# Recognition of a nucleotidyltransferase domain by a nanobody

The target is a nucleotidyltransferase domain-containing protein from Chloroflexota. Its site combines one face of a helix near the N terminus with neighboring strands, loops and helical turns, offering both nonpolar side chains and exposed backbone. The binder is a nanobody (VHH) of 113 residues.

Target sequence: MAMQQISADQMQSLHDLLARSSDILVAYLFGSFARGKAGPLSDLDVAILLAGRLSREGRLQRRLDIGWEISHLLRVDAVDVVVLNDAPLPLAYRVLRDGVVLFCQDEDARIRYQADIISRYLDFKPLLERHARALIHRGRTGDLFNGHHPYHQALQRHRRRRGGPARNAEDPT

Starting nanobody: DVQLVESGGGLVQPGGSLRLSCAASESTISGYIMAWYRQGPGEQRELVAVILSNGVAFYADSVKGRFTISRDNAKNMVYLLMSNLRPEDTAVYYCNRFFTGPWGQGTQVTVSS

Computed backbone of the complex, before any changes:
Amino acid sequence: MAMQQISADQMQSLHDLLARSSDILVAYLFGSFARGKAGPLSDLDVAILLAGRLSREGRLQRRLDIGWEISHLLRVDAVDVVVLNDAPLPLAYRVLRDGVVLFCQDEDARIRYQADIISRYLDFKPLLERHARALIHRGRTGDLFNGHHPYHQALQRHRRRRGGPARNAEDPT
Amino acid sequence: DVQLVESGGGLVQPGGSLRLSCAASESTISGYIMAWYRQGPGEQRELVAVILSNGVAFYADSVKGRFTISRDNAKNMVYLLMSNLRPEDTAVYYCNRFFTGPWGQGTQVTVSS
Repeated sequence: MAMQQISADQMQSLHDLLARSSDILVAYLFGSFARGKAGPLSDLDVAILLAGRLSREGRLQRRLDIGWEISHLLRVDAVDVVVLNDAPLPLAYRVLRDGVVLFCQDEDARIRYQADIISRYLDFKPLLERHARALIHRGRTGDLFNGHHPYHQALQRHRRRRGGPARNAEDPT
Repeated sequence: DVQLVESGGGLVQPGGSLRLSCAASESTISGYIMAWYRQGPGEQRELVAVILSNGVAFYADSVKGRFTISRDNAKNMVYLLMSNLRPEDTAVYYCNRFFTGPWGQGTQVTVSS
């Protein structure tokens, strides 16, 4: 049975689990728990930045291992782990915008990653908006940058910019 | 290094209230998770409340609904408002930037008739 709220003790356990791993450079809590708006069906959303030495295959294995460890330790079924090294740019940006640093062992890595993602997202955002408009002229949803900052609401991931690898979708969905 | 000084403790009757303060210096608390712990006589130190850098809080079950943790990043302060106090809340209360960091002197709270 999934727990609906996370206690202070569960937060301590989560922190301690992440801090034991030398390959986790930075971890964020994001999503509804980080915003204080978690409900009974909310996922526990954790994002991690892994050491650069790991291969892509290694990062996938660590994602699965960490997800399983969190679920078992906290007795929470609905756990989502995002590996920021491989995350689409809009998701990475949302983690930085809405997330809270839960653990950090390499502050320089955190700052460099944050600057990189923000810079790339700002370059990418105009392209994403143009793609959304192009798709909309066939079945319009309105240009919905009506939050005060980009995409603090549920907008789809999309697109491209000056060579950023992360994308939310070229097709908005 | 951050320096943390706890204050606001004292003697209070059951059902009473106290507001603890944690003043930080030498470094900012902005961007850091802050927490209150307590240690009763002959007991292990236990986590009471955690507050994320954006103000979202989590509580131990024993204090949920009675205690409120808050922060003022501009003043470099963390607070613990304790309401409906019980004798079992008697402890030295500590503020800490990390769950496992070095401990200060704390502030004594005594709940007694």

Both the complexes and the binding outcomes drawn from them are computed, not measured. Numbering is sequential along each chain and follows no antibody scheme.

At the start, CDR2 supplies much of the interface. Its V50 lies against target A8, L52 and N54 against V100, V56 against R35 and G36, and F58 against I6 and M11. Binder N54 and Y59 hydrogen-bond to the target backbone at A34 and A8, respectively. In CDR1, I33 meets target L102, and in CDR3, F99 covers target Q12 and H15. Framework Y37 hydrogen-bonds to target Q12, while framework L47 rests on A8 and Q12.

Each design is made from, and compared with, the best one so far, called the template.

## 1. Y59I

The CDR2 mutation Y59I is computed to be favorable. Tyrosine and isoleucine make the same main-chain hydrogen bond with the backbone of target A8, an interaction that needs no particular side chain. This unchanged contact does not explain the gain. The design becomes the template, carrying I59 forward.

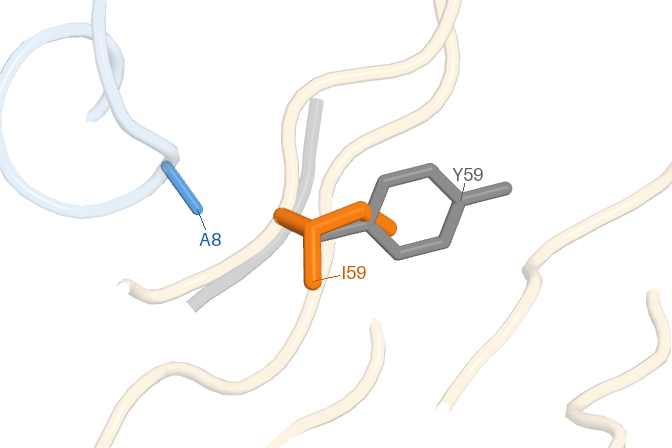
Y59I beside target A8, with the old side chain in gray, the new one in orange and the target in blue. Here and below, any dashes link polar atoms that lie close in one sampled model; only those that persist from model to model count as bonds in the text.

## 2. V56L/F98Y

With V56L/F98Y, predicted affinity decreases sharply. In the template, V56 lies against target R35 and G36, while F98 of CDR3 only grazes target H15. The variant cannot be placed reliably on the target. A longer leucine may fit poorly so near the target backbone, but its effect cannot be separated from that of the added tyrosine hydroxyl. Neither mutation is kept.

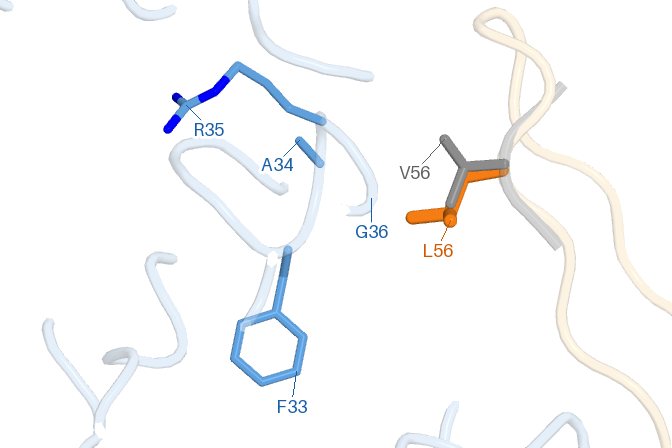
V56L beside target F33, A34, R35 and G36.

## 3. F58V

F58V is computed to be strongly unfavorable. The template's phenylalanine contacts a nonpolar patch formed by target I6, A8 and M11, and with valine no well-defined complex emerges. Here the loss belongs to a single mutation. Valine is also hydrophobic, but probably lacks the reach and broad face needed to cover this patch. F58 stays.

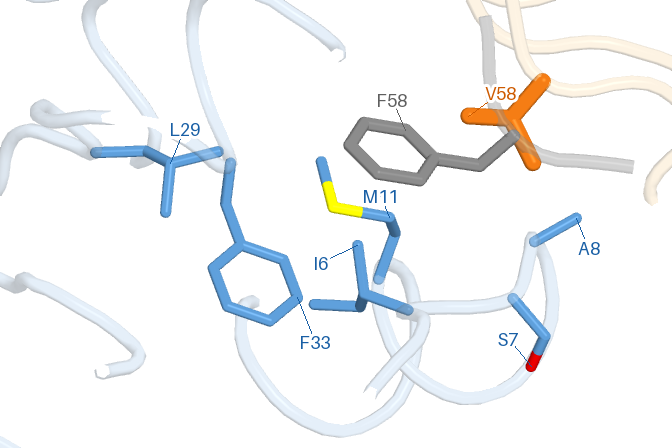
F58V among target I6, A8, M11, L29 and F33.

## 4. F98L

F98L, in CDR3, leaves predicted affinity essentially unchanged. Where phenylalanine only brushes target H15, leucine packs against it and forms a hydrogen bond to it through the binder backbone. Elsewhere, the bond between binder I59 and target A8 disappears. The gain and loss may offset each other, so a better local contact need not improve the whole interface. The template retains F98.

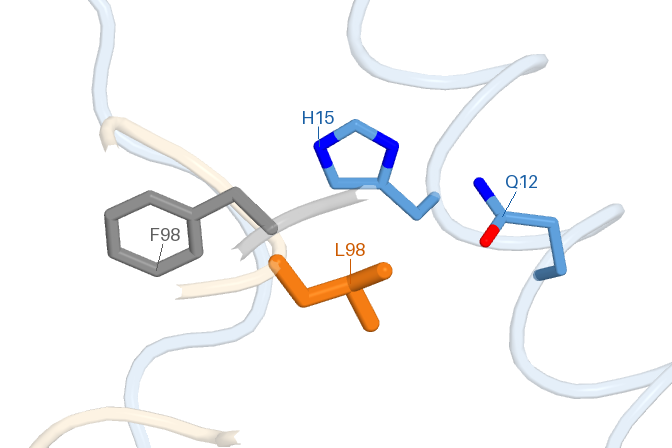
F98L beside target Q12 and H15.

## 5. F58L/I59V

The adjacent mutations F58L/I59V bring a large decrease in predicted affinity and are dropped. In the template, these positions cover target I6, A8 and M11 and bond to the A8 backbone; the variant's placement is uncertain. Leucine lacks the flat aromatic ring, which suggests the same difficulty as in design 3, although I59V may contribute.

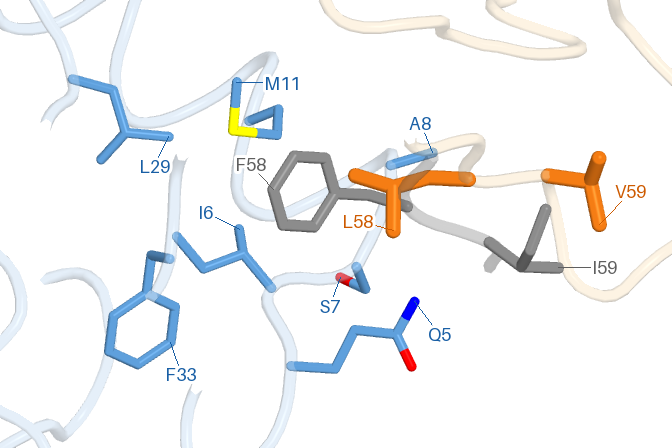
F58L/I59V near target I6, S7, A8 and M11.

## 6. I33F/V56I/T100S

I33F/V56I/T100S, which alters all three CDRs, is computed to be highly unfavorable. Binder I33 normally meets target L102, and V56 meets target R35 and G36, whereas binder T100 has no persistent partner. Enlarging two side chains already in contact could crowd the interface, but the modeled complex is too uncertain to show this. The template stands.

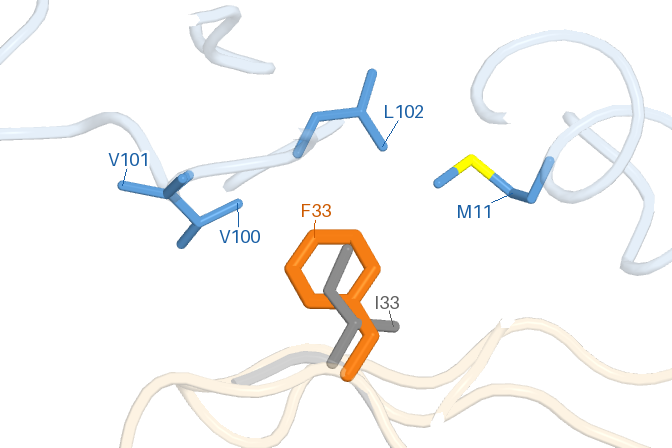
Binder mutation I33F near target M11, V100, V101 and L102.

## 7. I33V/L52V/I59Y

For I33V/L52V/I59Y, predicted affinity decreases steeply, and the template is retained. The valines shorten the side chains that reach target L102 and V100, and no dependable binding arrangement remains. Poorer hydrophobic packing on that strand is a plausible cause. I59Y also undoes the favorable first mutation, so the loss cannot be assigned to one position.

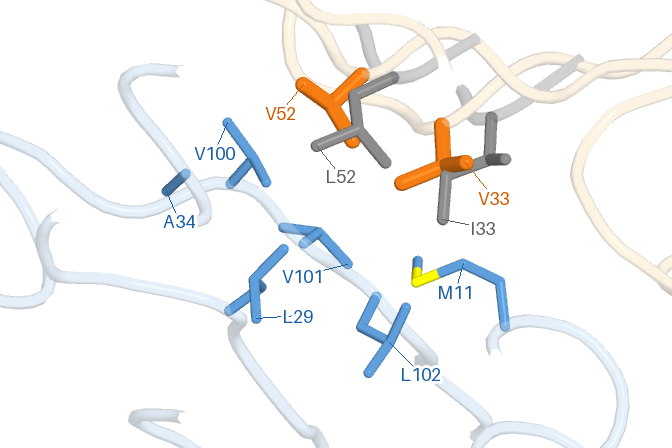
L52V and I33V with target M11, L29, A34 and V100 through L102.

## 8. V50I/L52I/I59S

The CDR2 combination V50I/L52I/I59S is computed to be very unfavorable and is set aside. In the template, V50 lightly touches target A8, L52 rests on target V100, and I59 bonds to the A8 backbone. The variant's contacts cannot be assigned. Moving the side-chain branch at 52 could disturb packing, and serine at 59 could loosen the local backbone, but neither effect is isolated.

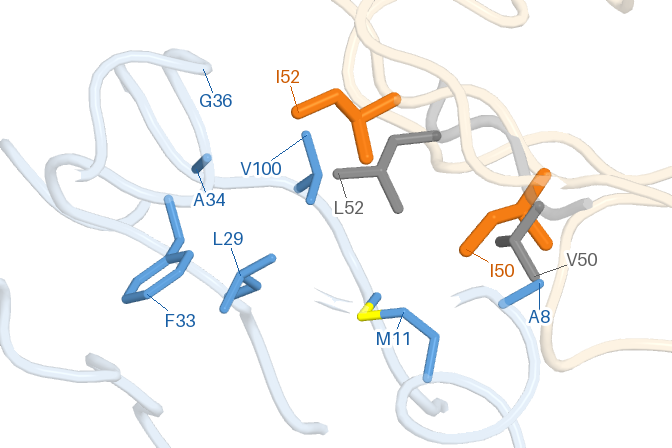
L52I and V50I near target A8, M11, F33, A34 and V100.

## 9. N54L/I59F

N54L/I59F greatly decreases predicted affinity. The template's N54 hydrogen-bonds to the backbone of target A34, something a leucine side chain cannot do, while the bond from binder position 59 to target A8 uses only main-chain atoms. Loss of the polar group is thus a reasonable suspect, though this paired change yields no reliable complex to inspect. Neither mutation is carried forward.

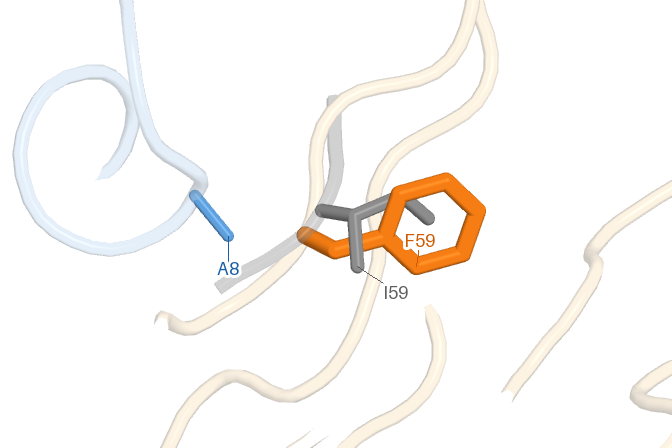
I59F beside target A8.

## 10. I33P/I59Y

I33P/I59Y is computed to be unfavorable. Proline replaces the CDR1 side chain that contacts target L102, and the binder's orientation becomes uncertain. Its ring shortens the reach and constrains the backbone, either of which might matter, as might giving up isoleucine at 59. The template remains design 1.

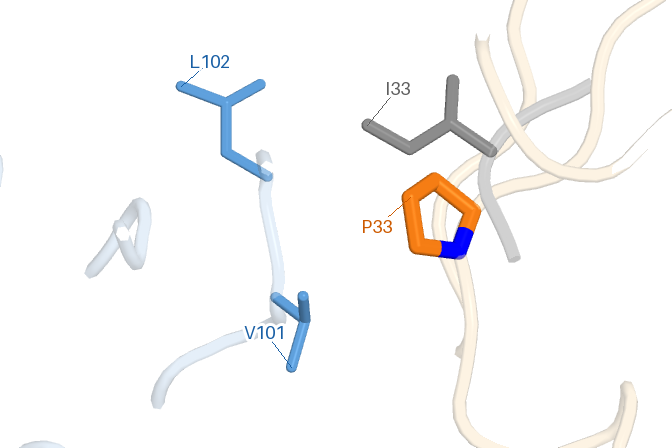
I33P beside target V101 and L102.

## 11. V56Q/I59V

With V56Q/I59V, predicted affinity falls far below that of the template, which is kept. Compact V56 sits against target R35 and G36, and the longer, polar glutamine may be a poor substitute there. The variant has no clear binding geometry, however, and it shares I59V with design 5, so a cost at the position that bonds to target A8 is also possible.

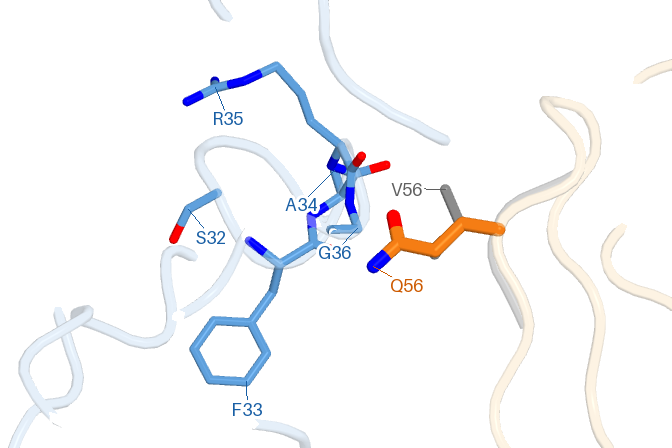
V56Q laid onto the template's pose, beside target S32 through G36.

## 12. V56D/F58W

V56D/F58W is computed to be strongly unfavorable and is not adopted. An aspartate near target R35 might seem complementary, but the template's valine makes a packing contact there, and burying a charge costs hydration. Tryptophan preserves aromatic character at 58 yet may be too bulky for target I6, A8 and M11. Without a trustworthy complex, both explanations remain inferences.

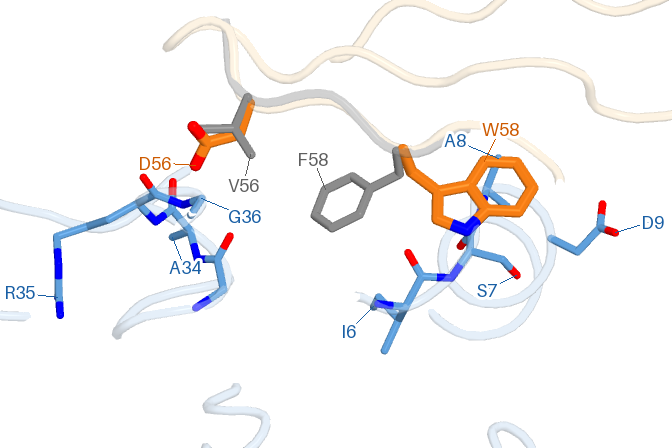
F58W and V56D laid onto the template's pose, near target I6 through D9 and F33 through G36.

## 13. N54R/I59Y/F98D

With N54R/I59Y/F98D, predicted affinity increases greatly. Binder position 54 changes partners: asparagine bonds to the backbone of target A34, whereas arginine bonds to the backbone of target R97 and G99 and lies against target D98 and V100. A long, positively charged hydrogen-bond donor is well suited to backbone carbonyls exposed at the end of a helix.

The restored Y59 keeps the main-chain bond to target A8, and binder D98, like the phenylalanine before it, only skims target H15. The contacts point toward R54, but the three mutations are not tested apart in this template. All three pass into the new template.

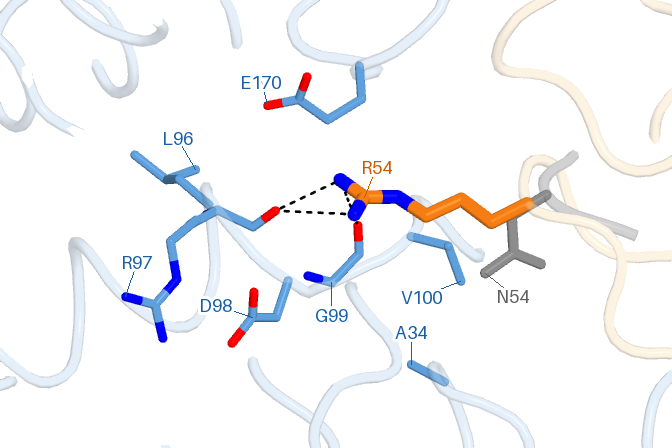
N54R with target A34, R97, D98, G99 and V100.

## 14. F99A

The CDR3 mutation F99A causes a large decrease in predicted affinity. Binder F99 lies across Q12 and H15 on the target helix, and cutting it back to a methyl group leaves no well-defined complex. The single mutation suggests that the ring supplies important packing, even though its partners are polar residues. F99 is retained.

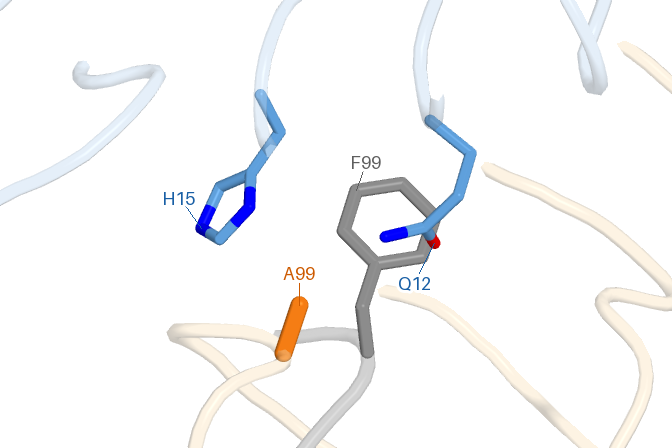
Binder mutation F99A beside target Q12 and H15.

## 15. R54K/T100R

R54K/T100R is computed to be favorable. Lysine preserves the hydrogen bonds to the backbone of target R97 and G99 and the contact with target V100, but no longer packs against target D98. Binder R100, like threonine, finds no lasting partner. These contacts do not account for the improvement, and either mutation could be responsible. The design becomes the template.

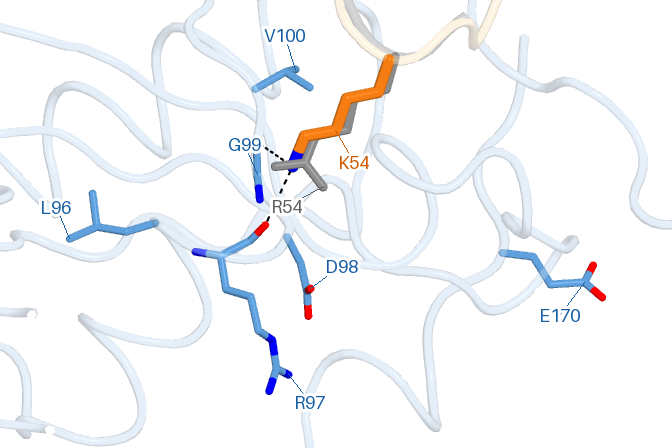
R54K with target L96 through V100 and E170.

## 16. S53R/V56T/Y59N

For S53R/V56T/Y59N, all in CDR2, predicted affinity decreases sharply. The template's S53 makes only glancing contact with target V100, V56 meets target R35 and G36, and Y59 bonds to the A8 backbone. The variant cannot be positioned with confidence. Arginine adds bulk and charge beside binder K54, while threonine swaps a valine methyl for a hydroxyl; these changes or the loss of the tyrosine ring could be costly. None is kept.

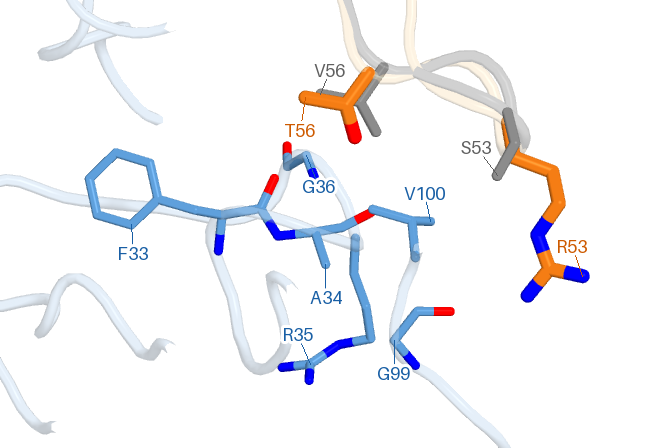
V56T and S53R laid onto the template's pose, near target F33 through G36, G99 and V100.

## 17. L52M/F99G

L52M/F99G is computed to be highly unfavorable, and the template stands. The mutations replace the leucine on target V100 and the ring on target Q12 and H15, leaving the binding mode unresolved. Given design 14, removal of the ring could be enough to explain the result, so little can be concluded about methionine at 52.

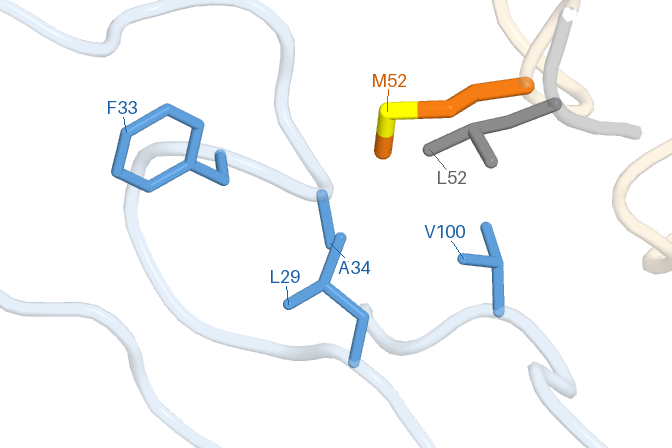
L52M among target L29, F33, A34 and V100.

## What the target wants from a binder

The best design overall is design 15, with predicted affinity far above that of the starting nanobody and a confidently modeled interface. Its net mutations are N54K/F98D/T100R, position 59 having returned to tyrosine.

Final nanobody: DVQLVESGGGLVQPGGSLRLSCAASESTISGYIMAWYRQGPGEQRELVAVILSKGVAFYADSVKGRFTISRDNAKNMVYLLMSNLRPEDTAVYYCNRDFRGPWGQGTQVTVSS

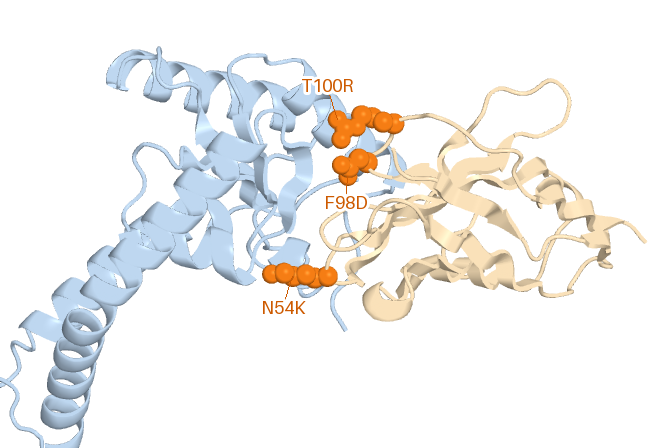
The final complex, with the target in pale blue, the binder in pale orange and the side chains of N54K/F98D/T100R as orange spheres.

The predictions favor phenylalanine at binder positions 58 and 99, the first against target I6 and M11 and the second against target Q12 and H15. These preferences are the best supported, since a single mutation to a smaller residue at either position sharply lowers predicted affinity. Around them, the favored designs keep binder I33 on target L102, L52 on target V100, and V56 on target R35 and G36, although alternatives there appear only in combinations. Binder Y37, L47 and V50 maintain the contacts with the target's N-terminal helix.

At binder position 54, the two best designs carry lysine or arginine, long cationic donors that reach the backbone of target R97 and G99. Binder position 59 bonds through its main chain with either tyrosine or isoleucine. Binder positions 98 and 100 make little direct contact in the final complex and accommodate charged residues.

The predictions argue against shrinking either key phenylalanine and, less directly, against a nonpolar residue at 54 or changes in size, branching or polarity at 33, 52 and 56. They favor a binder that preserves this aromatic and aliphatic surface while offering hydrogen bonds to the target's exposed backbone.